# Mutating a helical minibinder against RecX

The starting design was an 88-residue helical minibinder with no settled position on its target, the regulatory protein RecX from Desulfobacterales. Every complex described here was modelled, and every outcome was computed rather than measured.

Target sequence: MVAATGDARKCLDSALRLLGGRDHGCAELSQKLKRRGFAPPDISQAITECRRLGYLDDRRFCSRFMVQKRRKGYGPLRIAQMLRSKGVSADLVDEAIASNEEAQIEDCRRALVGKVNRDSNARASELKLYRFLLQRGFAPSIVRQVLKASMQGM

Starting binder: GESEEEKMDKLPEDSPERGAFFIVANYEYLSERAKSEEELEEIKKEFKALAEDISEESLRALIEYLEGKNEFVAALFKEQLKKIEKKQ

A model of the two together, with the target as the first chain:
Amino acid sequence: MVAATGDARKCLDSALRLLGGRDHGCAELSQKLKRRGFAPPDISQAITECRRLGYLDDRRFCSRFMVQKRRKGYGPLRIAQMLRSKGVSADLVDEAIASNEEAQIEDCRRALVGKVNRDSNARASELKLYRFLLQRGFAPSIVRQVLKASMQGM
Amino acid sequence: GESEEEKMDKLPEDSPERGAFFIVANYEYLSERAKSEEELEEIKKEFKALAEDISEESLRALIEYLEGKNEFVAALFKEQLKKIEKKQ
Repeated sequence: MVAATGDARKCLDSALRLLGGRDHGCAELSQKLKRRGFAPPDISQAITECRRLGYLDDRRFCSRFMVQKRRKGYGPLRIAQMLRSKGVSADLVDEAIASNEEAQIEDCRRALVGKVNRDSNARASELKLYRFLLQRGFAPSIVRQVLKASMQGM
Repeated sequence: GESEEEKMDKLPEDSPERGAFFIVANYEYLSERAKSEEELEEIKKEFKALAEDISEESLRALIEYLEGKNEFVAALFKEQLKKIEKKQ
């Protein structure tokens, strides 16, 4: 069975099916095709064709991933870790997570409000909230500002 | 295999191990991106301030998991614990 090494059409078909399910970055899609047994030349050709057709675009993938994860209450440091684990280049990750301090504070505030609402207890311990927001990937300076403001507004 | 982030996500949100993992991950990410000695010093000051906002009980629990992971962050938290113990 030499089909995997000389079967560029089946590799492209597999790539298109994967992309039909959801968006991918180039590195993630390449790894999935490798695990399915396709040879590197066939994978490279499939990636090139998917990019040519507009079905594969790392910048679009990162932008959509960022929006999706921000909506779930994740901060930029956590989102960066997730993108890096998917093989996205450091430069593109930095571009994708770039935001001004005001946007980071607002995102962090929304995550805090969501956590407080879910706990049903009006007062969660400050340390518990601190750890939650840090684990969500907000920088310490942002978390400190948000928690300080929350205490003053109570 | 399963990434370290995925393993930590399975732990309770108040787990000291999970907390220490992400504190170190955040520090390393920010410090690797520092573009000047001045920016790096600001990052260090922010993590020092973080340690100052943490209770004695939590410092003890976190330090256990910080040792062996990142010696600079562990040292910051140990310094704060010593300050608290000295004031008692």

Each step mutated the working design, meaning the best one so far. Residues belong to the binder unless assigned to the target.

## Step 1: Phe22Leu

Phe22, in helix 2, had no assignable contacts while the binder's placement was uncertain. The leucine variant was predicted to associate less readily than the starting design. It too lacked a reliable pose, so the structure offered no explanation.

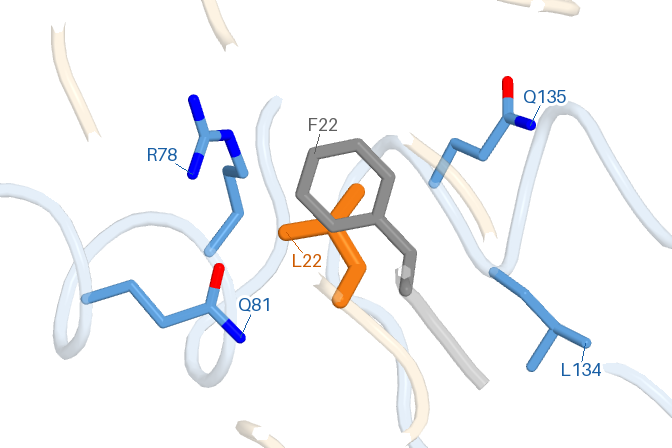
Phe22Leu, with the old side chain in gray, the new one in orange, and target Arg78, Gln81, Leu134 and Gln135 in blue. Throughout, dashed lines are the polar contacts of just the one model drawn; only those that persist from model to model count as bonds in the text.

## Step 2: Pro16Thr

Pro16, early in helix 2, likewise had no defined partner. Introducing threonine had essentially no effect on predicted binding. Thr16 made a hydrogen bond to target Arg131, apparently of little net value, and proline stayed.

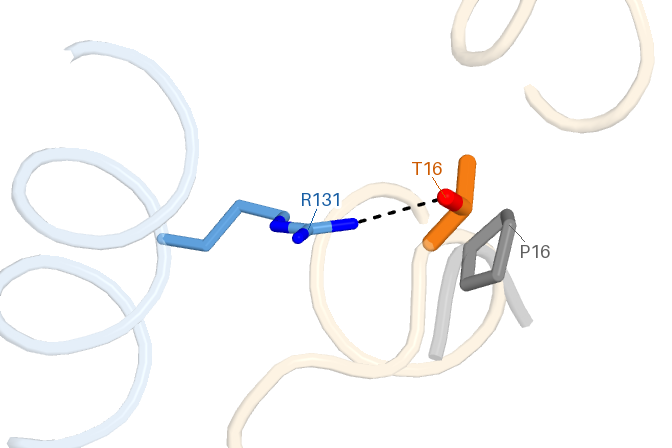
Pro16Thr beside target Arg131.

## Step 3: Phe22Leu + Leu50Asn

Leucine at 22 returned together with asparagine in place of Leu50 in helix 3, neither original residue having dependable contacts. With both swapped in, the design ended up a weaker binder in the prediction. Its placement remained unresolved, leaving no contact to blame.

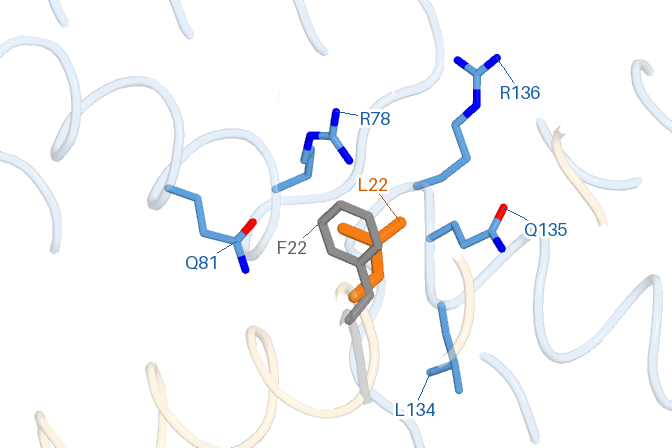
Phe22Leu with target Arg78, Gln81, Leu134, Gln135 and Arg136.

## Step 4: Ser58Asp

Ser58, in helix 4 and without an established partner, became aspartate. The call for predicted binding was up. The binder now took a defined position, with Asp58 forming a salt bridge to target Arg131. A carboxylate facing this basic stretch of RecX plausibly helped select one orientation. Ser58Asp was carried forward.

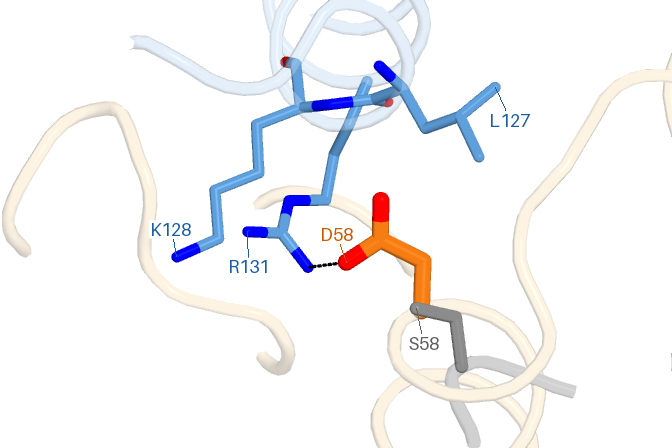
Ser58Asp with target Leu127, Lys128 and Arg131.

## Step 5: Asp58His

Histidine replaced the aspartate that had paired with target Arg131. This variant was expected to associate less readily than the working design. The pose became uncertain again, suggesting that a largely neutral imidazole could not supply the attraction that had positioned the binder.

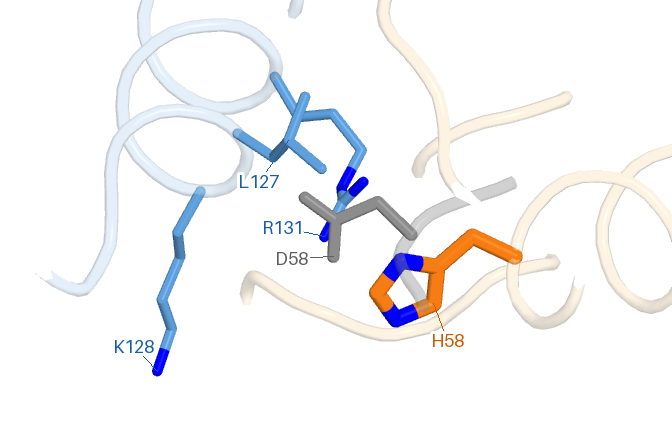
Asp58His with target Leu127, Lys128 and Arg131.

## Step 6: Phe47Tyr

Phe47, in helix 3, rested against target Pro140. When introduced here, tyrosine impaired modelled binding. Its ring still met the proline, while Ser55 lost contact with target Leu127. The added hydroxyl may have shifted the binder, although the local contact showed no obvious fault. The mutation was set aside.

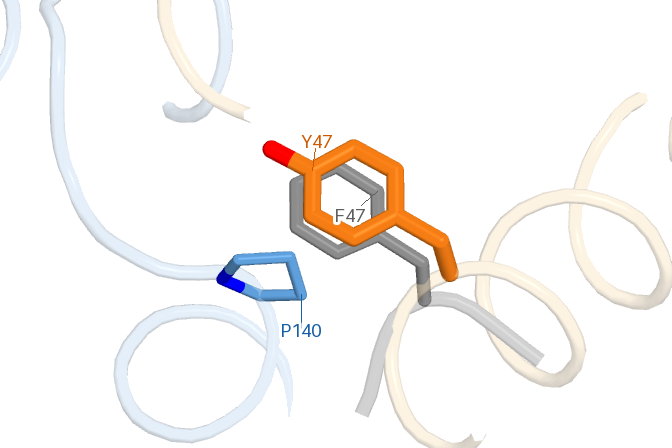
Phe47Tyr beside target Pro140.

## Step 7: Gly19Phe + Phe47Tyr

Gly19, in helix 2, only grazed target Arg131 and Gln135. It became phenylalanine, while Phe47, against target Pro140, again became tyrosine. The design ended up a far stronger predicted binder, and both mutations were kept.

Phe19 lay against target Arg131, Leu134 and Gln135, with a backbone hydrogen bond to the last, and Tyr47 kept the proline contact. Glu13 and Ser15 gained backbone hydrogen bonds to target Arg131. Meanwhile, Glu13 lost its salt bridge to target Arg136, and Ala49 and Ser55 came away from target Arg144 and Leu127, respectively.

Since Phe47Tyr alone had been unfavorable, the gain pointed to Phe19. Its ring probably filled space that glycine left empty, covering the target's leucine and the aliphatic stems of its arginine and glutamine.

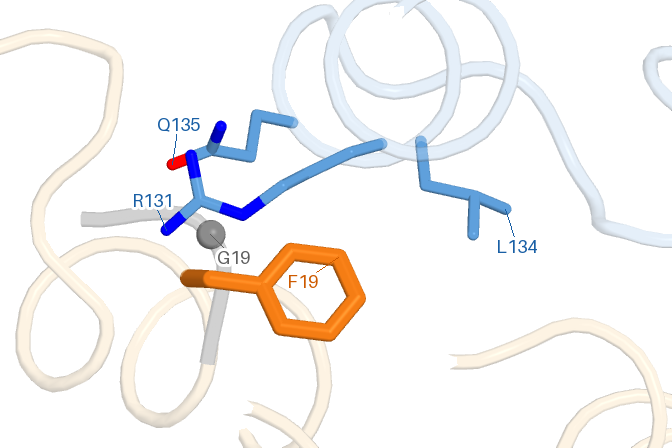
Gly19Phe with target Arg131, Leu134 and Gln135.

## Step 8: Glu13Asp + Asp58Asn

Loop residue Glu13 formed a salt bridge to target Lys115, touched target Phe132, and made backbone hydrogen bonds to target Arg131 and Gln135. It was shortened to aspartate, while Asp58, paired with target Arg131, became asparagine. Predicted binding went down.

Asp13 retained only the backbone bond to target Gln135, Asn58 merely brushed target Leu127 and Arg131, and Ser15 lost its bond to that arginine. Shorter reach and lost charge could each explain a broken salt bridge, but their costs could not be separated.

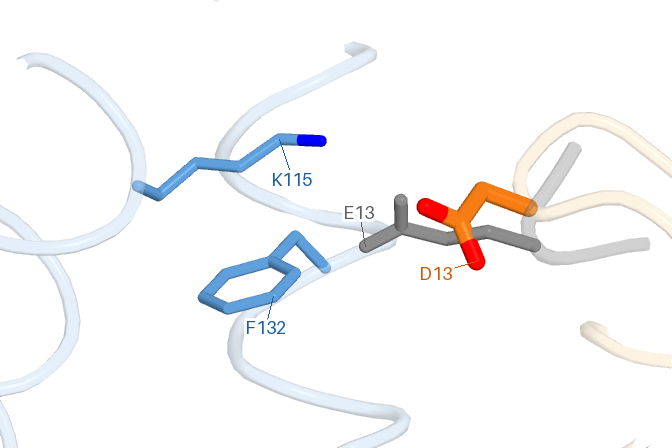
Glu13Asp with target Lys115 and Phe132.

## Step 9: Asp53Val

Asp53, in helix 3, leaned on target Tyr130 and formed a salt bridge with target Arg144. The valine variant was predicted to associate more readily, and became the working design.

Val53 gave up the salt bridge and nestled against target Glu126 and Tyr130. Elsewhere, Phe19 reached target Leu127, Phe22 met target Gln135, and Arg18 exchanged its hydrogen bond to that glutamine for packing. Asp14 and Ser15 lost backbone bonds to target Arg131. A small hydrophobic group probably suited the target's tyrosine ring better, and removing a negative charge near target Glu126 may also have helped.

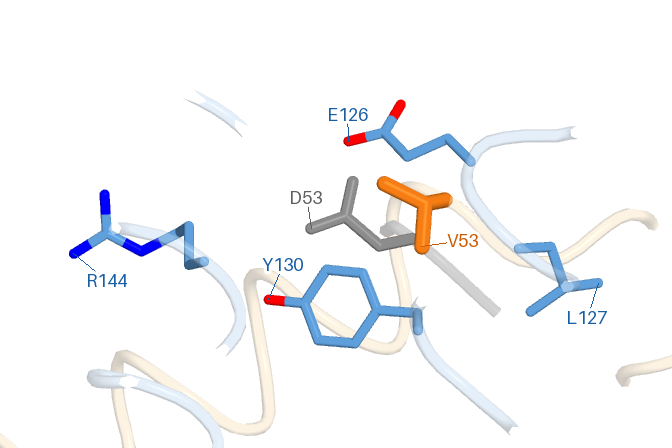
Asp53Val with target Glu126, Leu127, Tyr130 and Arg144.

## Step 10: Arg18Gln + Glu46Asn

Arg18, in helix 2, touched target Gln135 and sat near the like charge of target Arg78. Glu46, in helix 3, lay across target Pro140 and Ser141 and formed a salt bridge with target Arg144. Introducing glutamine and asparagine, respectively, greatly impaired predicted binding.

Gln18 hydrogen-bonded to target Gln135, while Phe19 lost its backbone bond there. Asn46 still touched target Ser141, but left the proline and offered target Arg144 only a hydrogen bond. Losing that ion pair was a plausible cost, though this step did not isolate it.

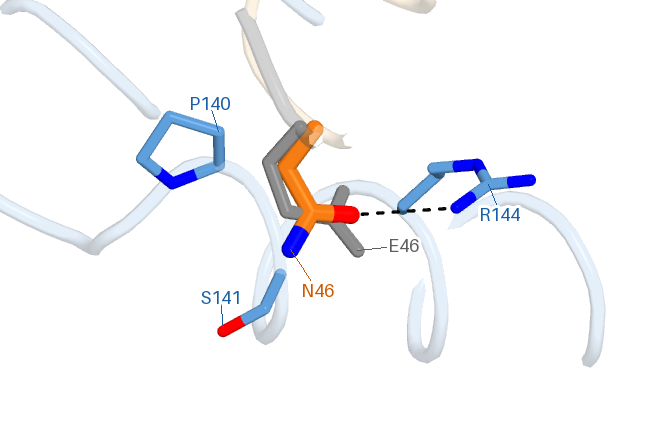
Glu46Asn with target Pro140, Ser141 and Arg144.

## Step 11: Tyr47His

Tyr47 sat against target Pro140. With histidine swapped in, the design came out a much weaker binder in the model. His47 still touched the proline, and Phe19 lost target Leu127, but several contacts appeared, including a renewed salt bridge from Asp58 to target Arg131. These changes did not readily explain so large a drop. Perhaps the smaller, more polar ring covered the proline less well.

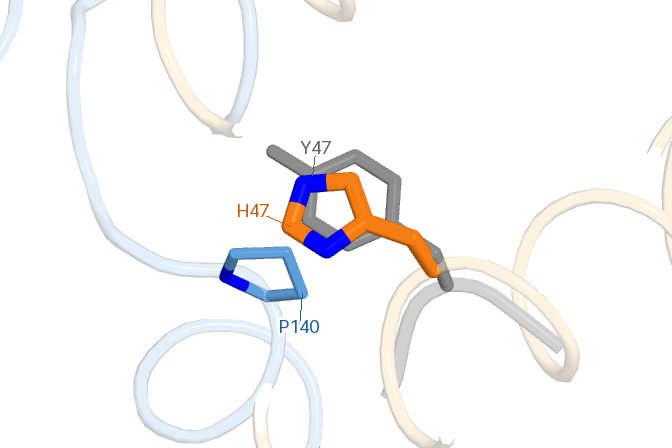
Tyr47His beside target Pro140.

## Step 12: Phe19Tyr

Phe19, in contact with target Leu127, Arg131, Leu134 and Gln135, became tyrosine. The computed call on binding was flat. Tyr19 kept all those partners except target Leu127, and preserved the backbone bond to target Gln135. The site seemed to accept either ring, and phenylalanine stayed.

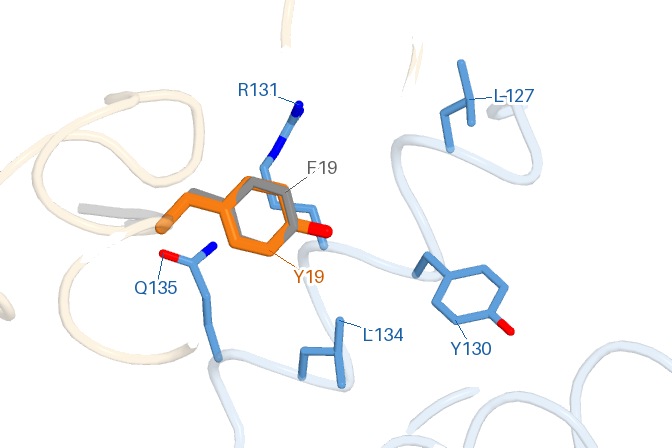
Phe19Tyr with target Leu127, Tyr130, Arg131, Leu134 and Gln135.

## Step 13: Val24Glu

Val24, in helix 2, made no persistent contact with RecX. The glutamate variant was predicted to associate about as readily as the working design. Glu24 found no partner either, which probably explained why the added charge mattered so little. It was not retained.

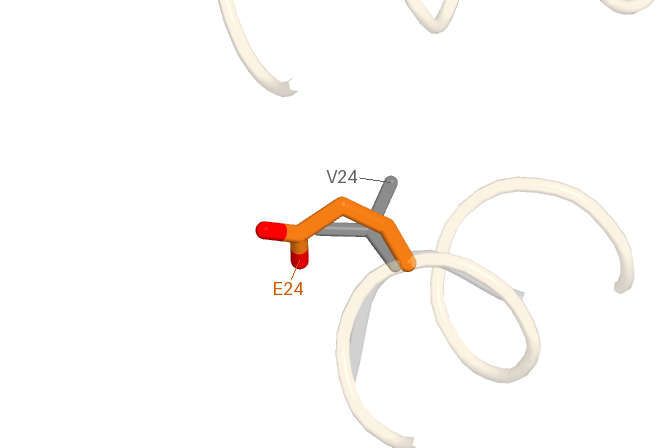
Val24Glu, with no target residue near enough to be drawn.

## Step 14: Glu46Arg

Arginine reversed the charge of Glu46, which contacted target Pro140 and Ser141 and paired with target Arg144. The mutation severely impaired modelled binding. Arg46 only skimmed target Ser141, and Phe19 lost both its contact with target Leu127 and its backbone bond to target Gln135. Repulsion from target Arg144 was the likely cause, with effects apparently extending to helix 2.

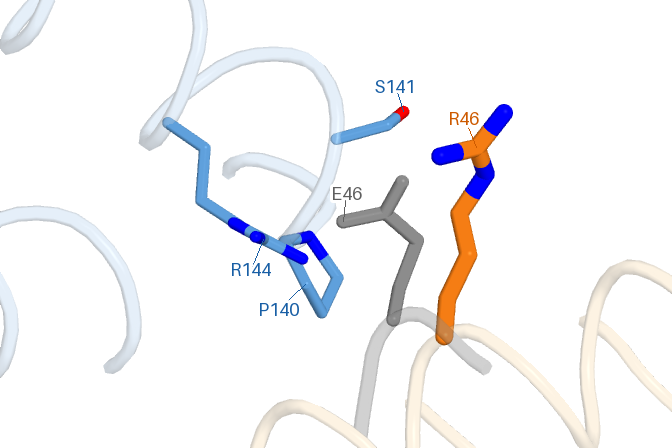
Glu46Arg with target Pro140, Ser141 and Arg144.

## Step 15: Ala25Ser + Glu46Leu

Ala25, in helix 2 and scarcely reaching target Gln81, became serine, while Glu46, the partner of target Arg144, became leucine. Together they left a far weaker predicted binder.

Ser25 hydrogen-bonded to target Gln81. Leu46 preserved the contacts with target Pro140 and Ser141 but could not form the salt bridge. Serine's share was unknown, but all three replacements at 46 had removed the negative charge, suggesting that packing alone was insufficient there.

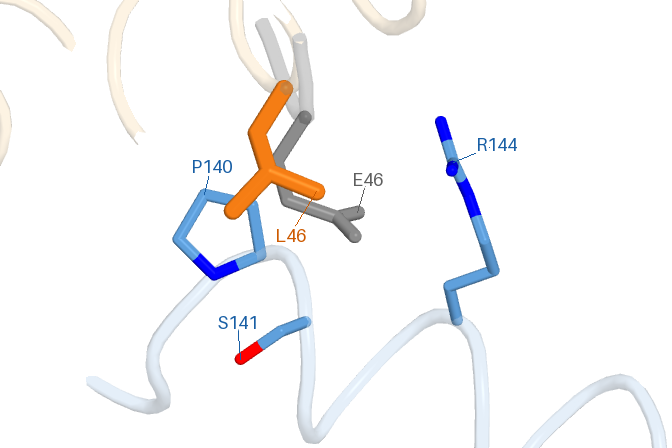
Glu46Leu with target Pro140, Ser141 and Arg144.

## Step 16: Phe22Leu

In the working design, Phe22 now lay against target Arg78, Gln81 and Gln135. For leucine, the call on predicted binding was sharply down. Leu22 no longer reached target Gln81, Glu13 lost its salt bridge to target Lys115, and Arg18 and Phe19 each lost some packing. The broad aromatic ring probably spanned these long target side chains in a way that leucine could not.

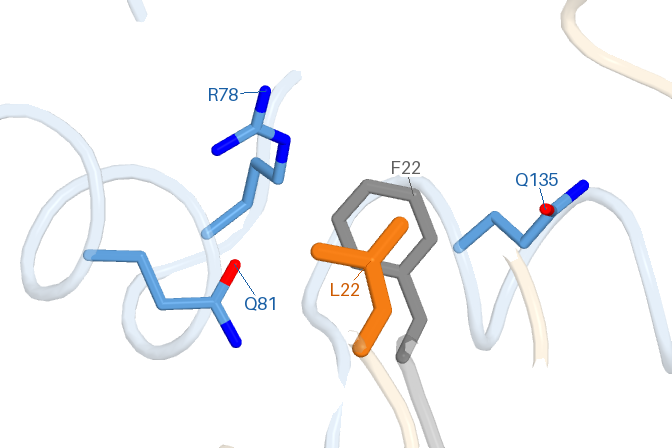
Phe22Leu with target Arg78, Gln81 and Gln135.

## Step 17: Glu5Asp

Glu5, in helix 1, touched target Gln81 and hydrogen-bonded to target Ser85. The aspartate variant was expected to associate about as readily as the working design. Asp5 stayed against the glutamine and traded the hydrogen bond for packing and a salt bridge with target Arg78. The exchange appeared roughly even, and Glu5 remained.

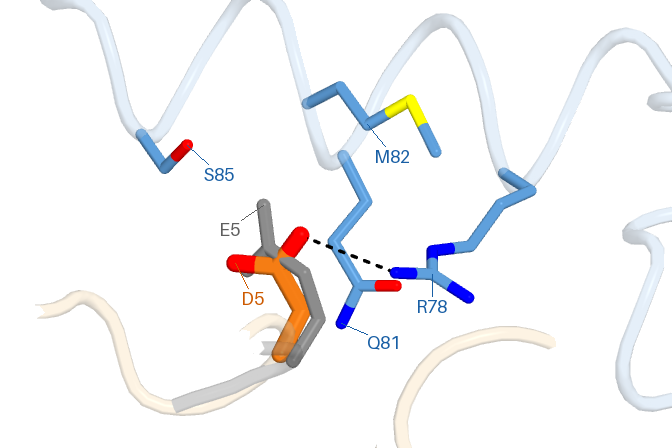
Glu5Asp with target Arg78, Gln81, Met82 and Ser85.

## Step 18: Phe19Asp + Asn26Met

Aspartate replaced Phe19, which covered the patch around target Leu134. Methionine replaced Asn26, also in helix 2, which touched target Leu77 and hydrogen-bonded to the backbone of target Leu134. Introduced together, they greatly impaired predicted binding.

The binder could no longer be placed reliably. Aspartate put a charge where a ring had been packed, and methionine could not reproduce the amide's hydrogen bond, so either or both could have been responsible.

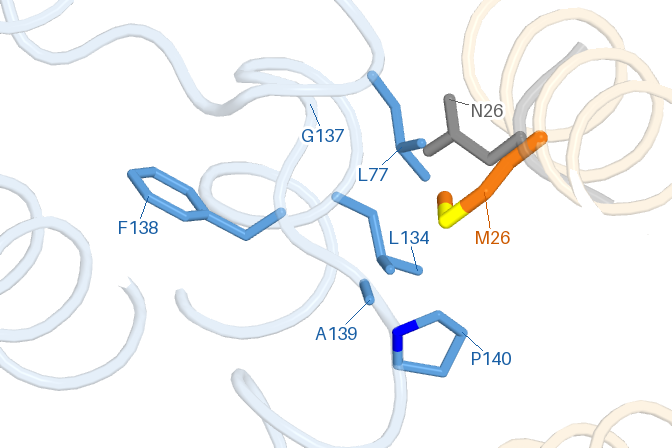
Asn26Met with target Leu77, Leu134, Gly137, Phe138, Ala139 and Pro140.

## The resulting design: Gly19Phe + Phe47Tyr + Asp53Val + Ser58Asp

The best design was the one reached in step 9. It was predicted to bind far better than the start, with a well-defined modelled interface.

Final binder: GESEEEKMDKLPEDSPERFAFFIVANYEYLSERAKSEEELEEIKKEYKALAEVISEEDLRALIEYLEGKNEFVAALFKEQLKKIEKKQ

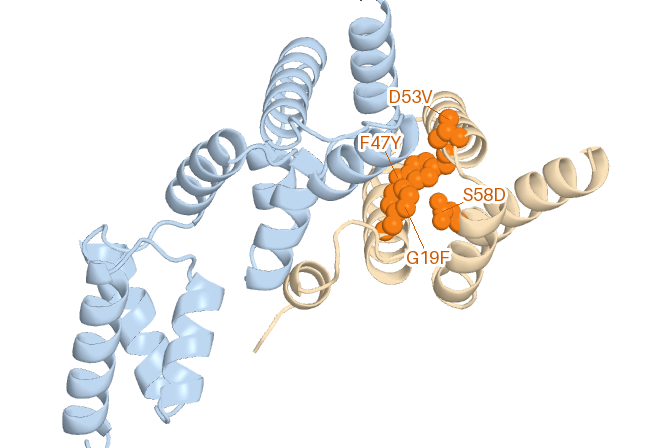
The whole final complex, with the target in pale blue, the binder in pale orange, and side chains that differ from the start as orange spheres.

## What RecX wanted from a binder

Helices 2 and 3 carried most of the interface. On helix 2, the predictions favored phenylalanine or tyrosine at 19, against target Arg131, Leu134 and Gln135, and phenylalanine at 22, across target Arg78, Gln81 and Gln135. Asn26, Tyr29 and Leu30 gathered around target Leu77, and Arg33 paired with target Asp94, although none was tested alone.

On helix 3, they favored glutamate at 46 facing target Arg144, a six-membered aromatic ring at 47 against target Pro140, and valine over aspartate at 53, which joined Leu50 on target Tyr130. Tyrosine at 47 was never shown to beat phenylalanine. Aspartate at 58 helped establish the pose, though its salt bridge was not a steady feature of the final interface, where Asp9 and Glu13 paired with target Arg78 and Lys115.

The predictions argued against leucine at 22, histidine at 47 or 58, and a positive charge at 46. Less directly, through paired mutations, they also disfavored a neutral residue at 46 and an acid at 19.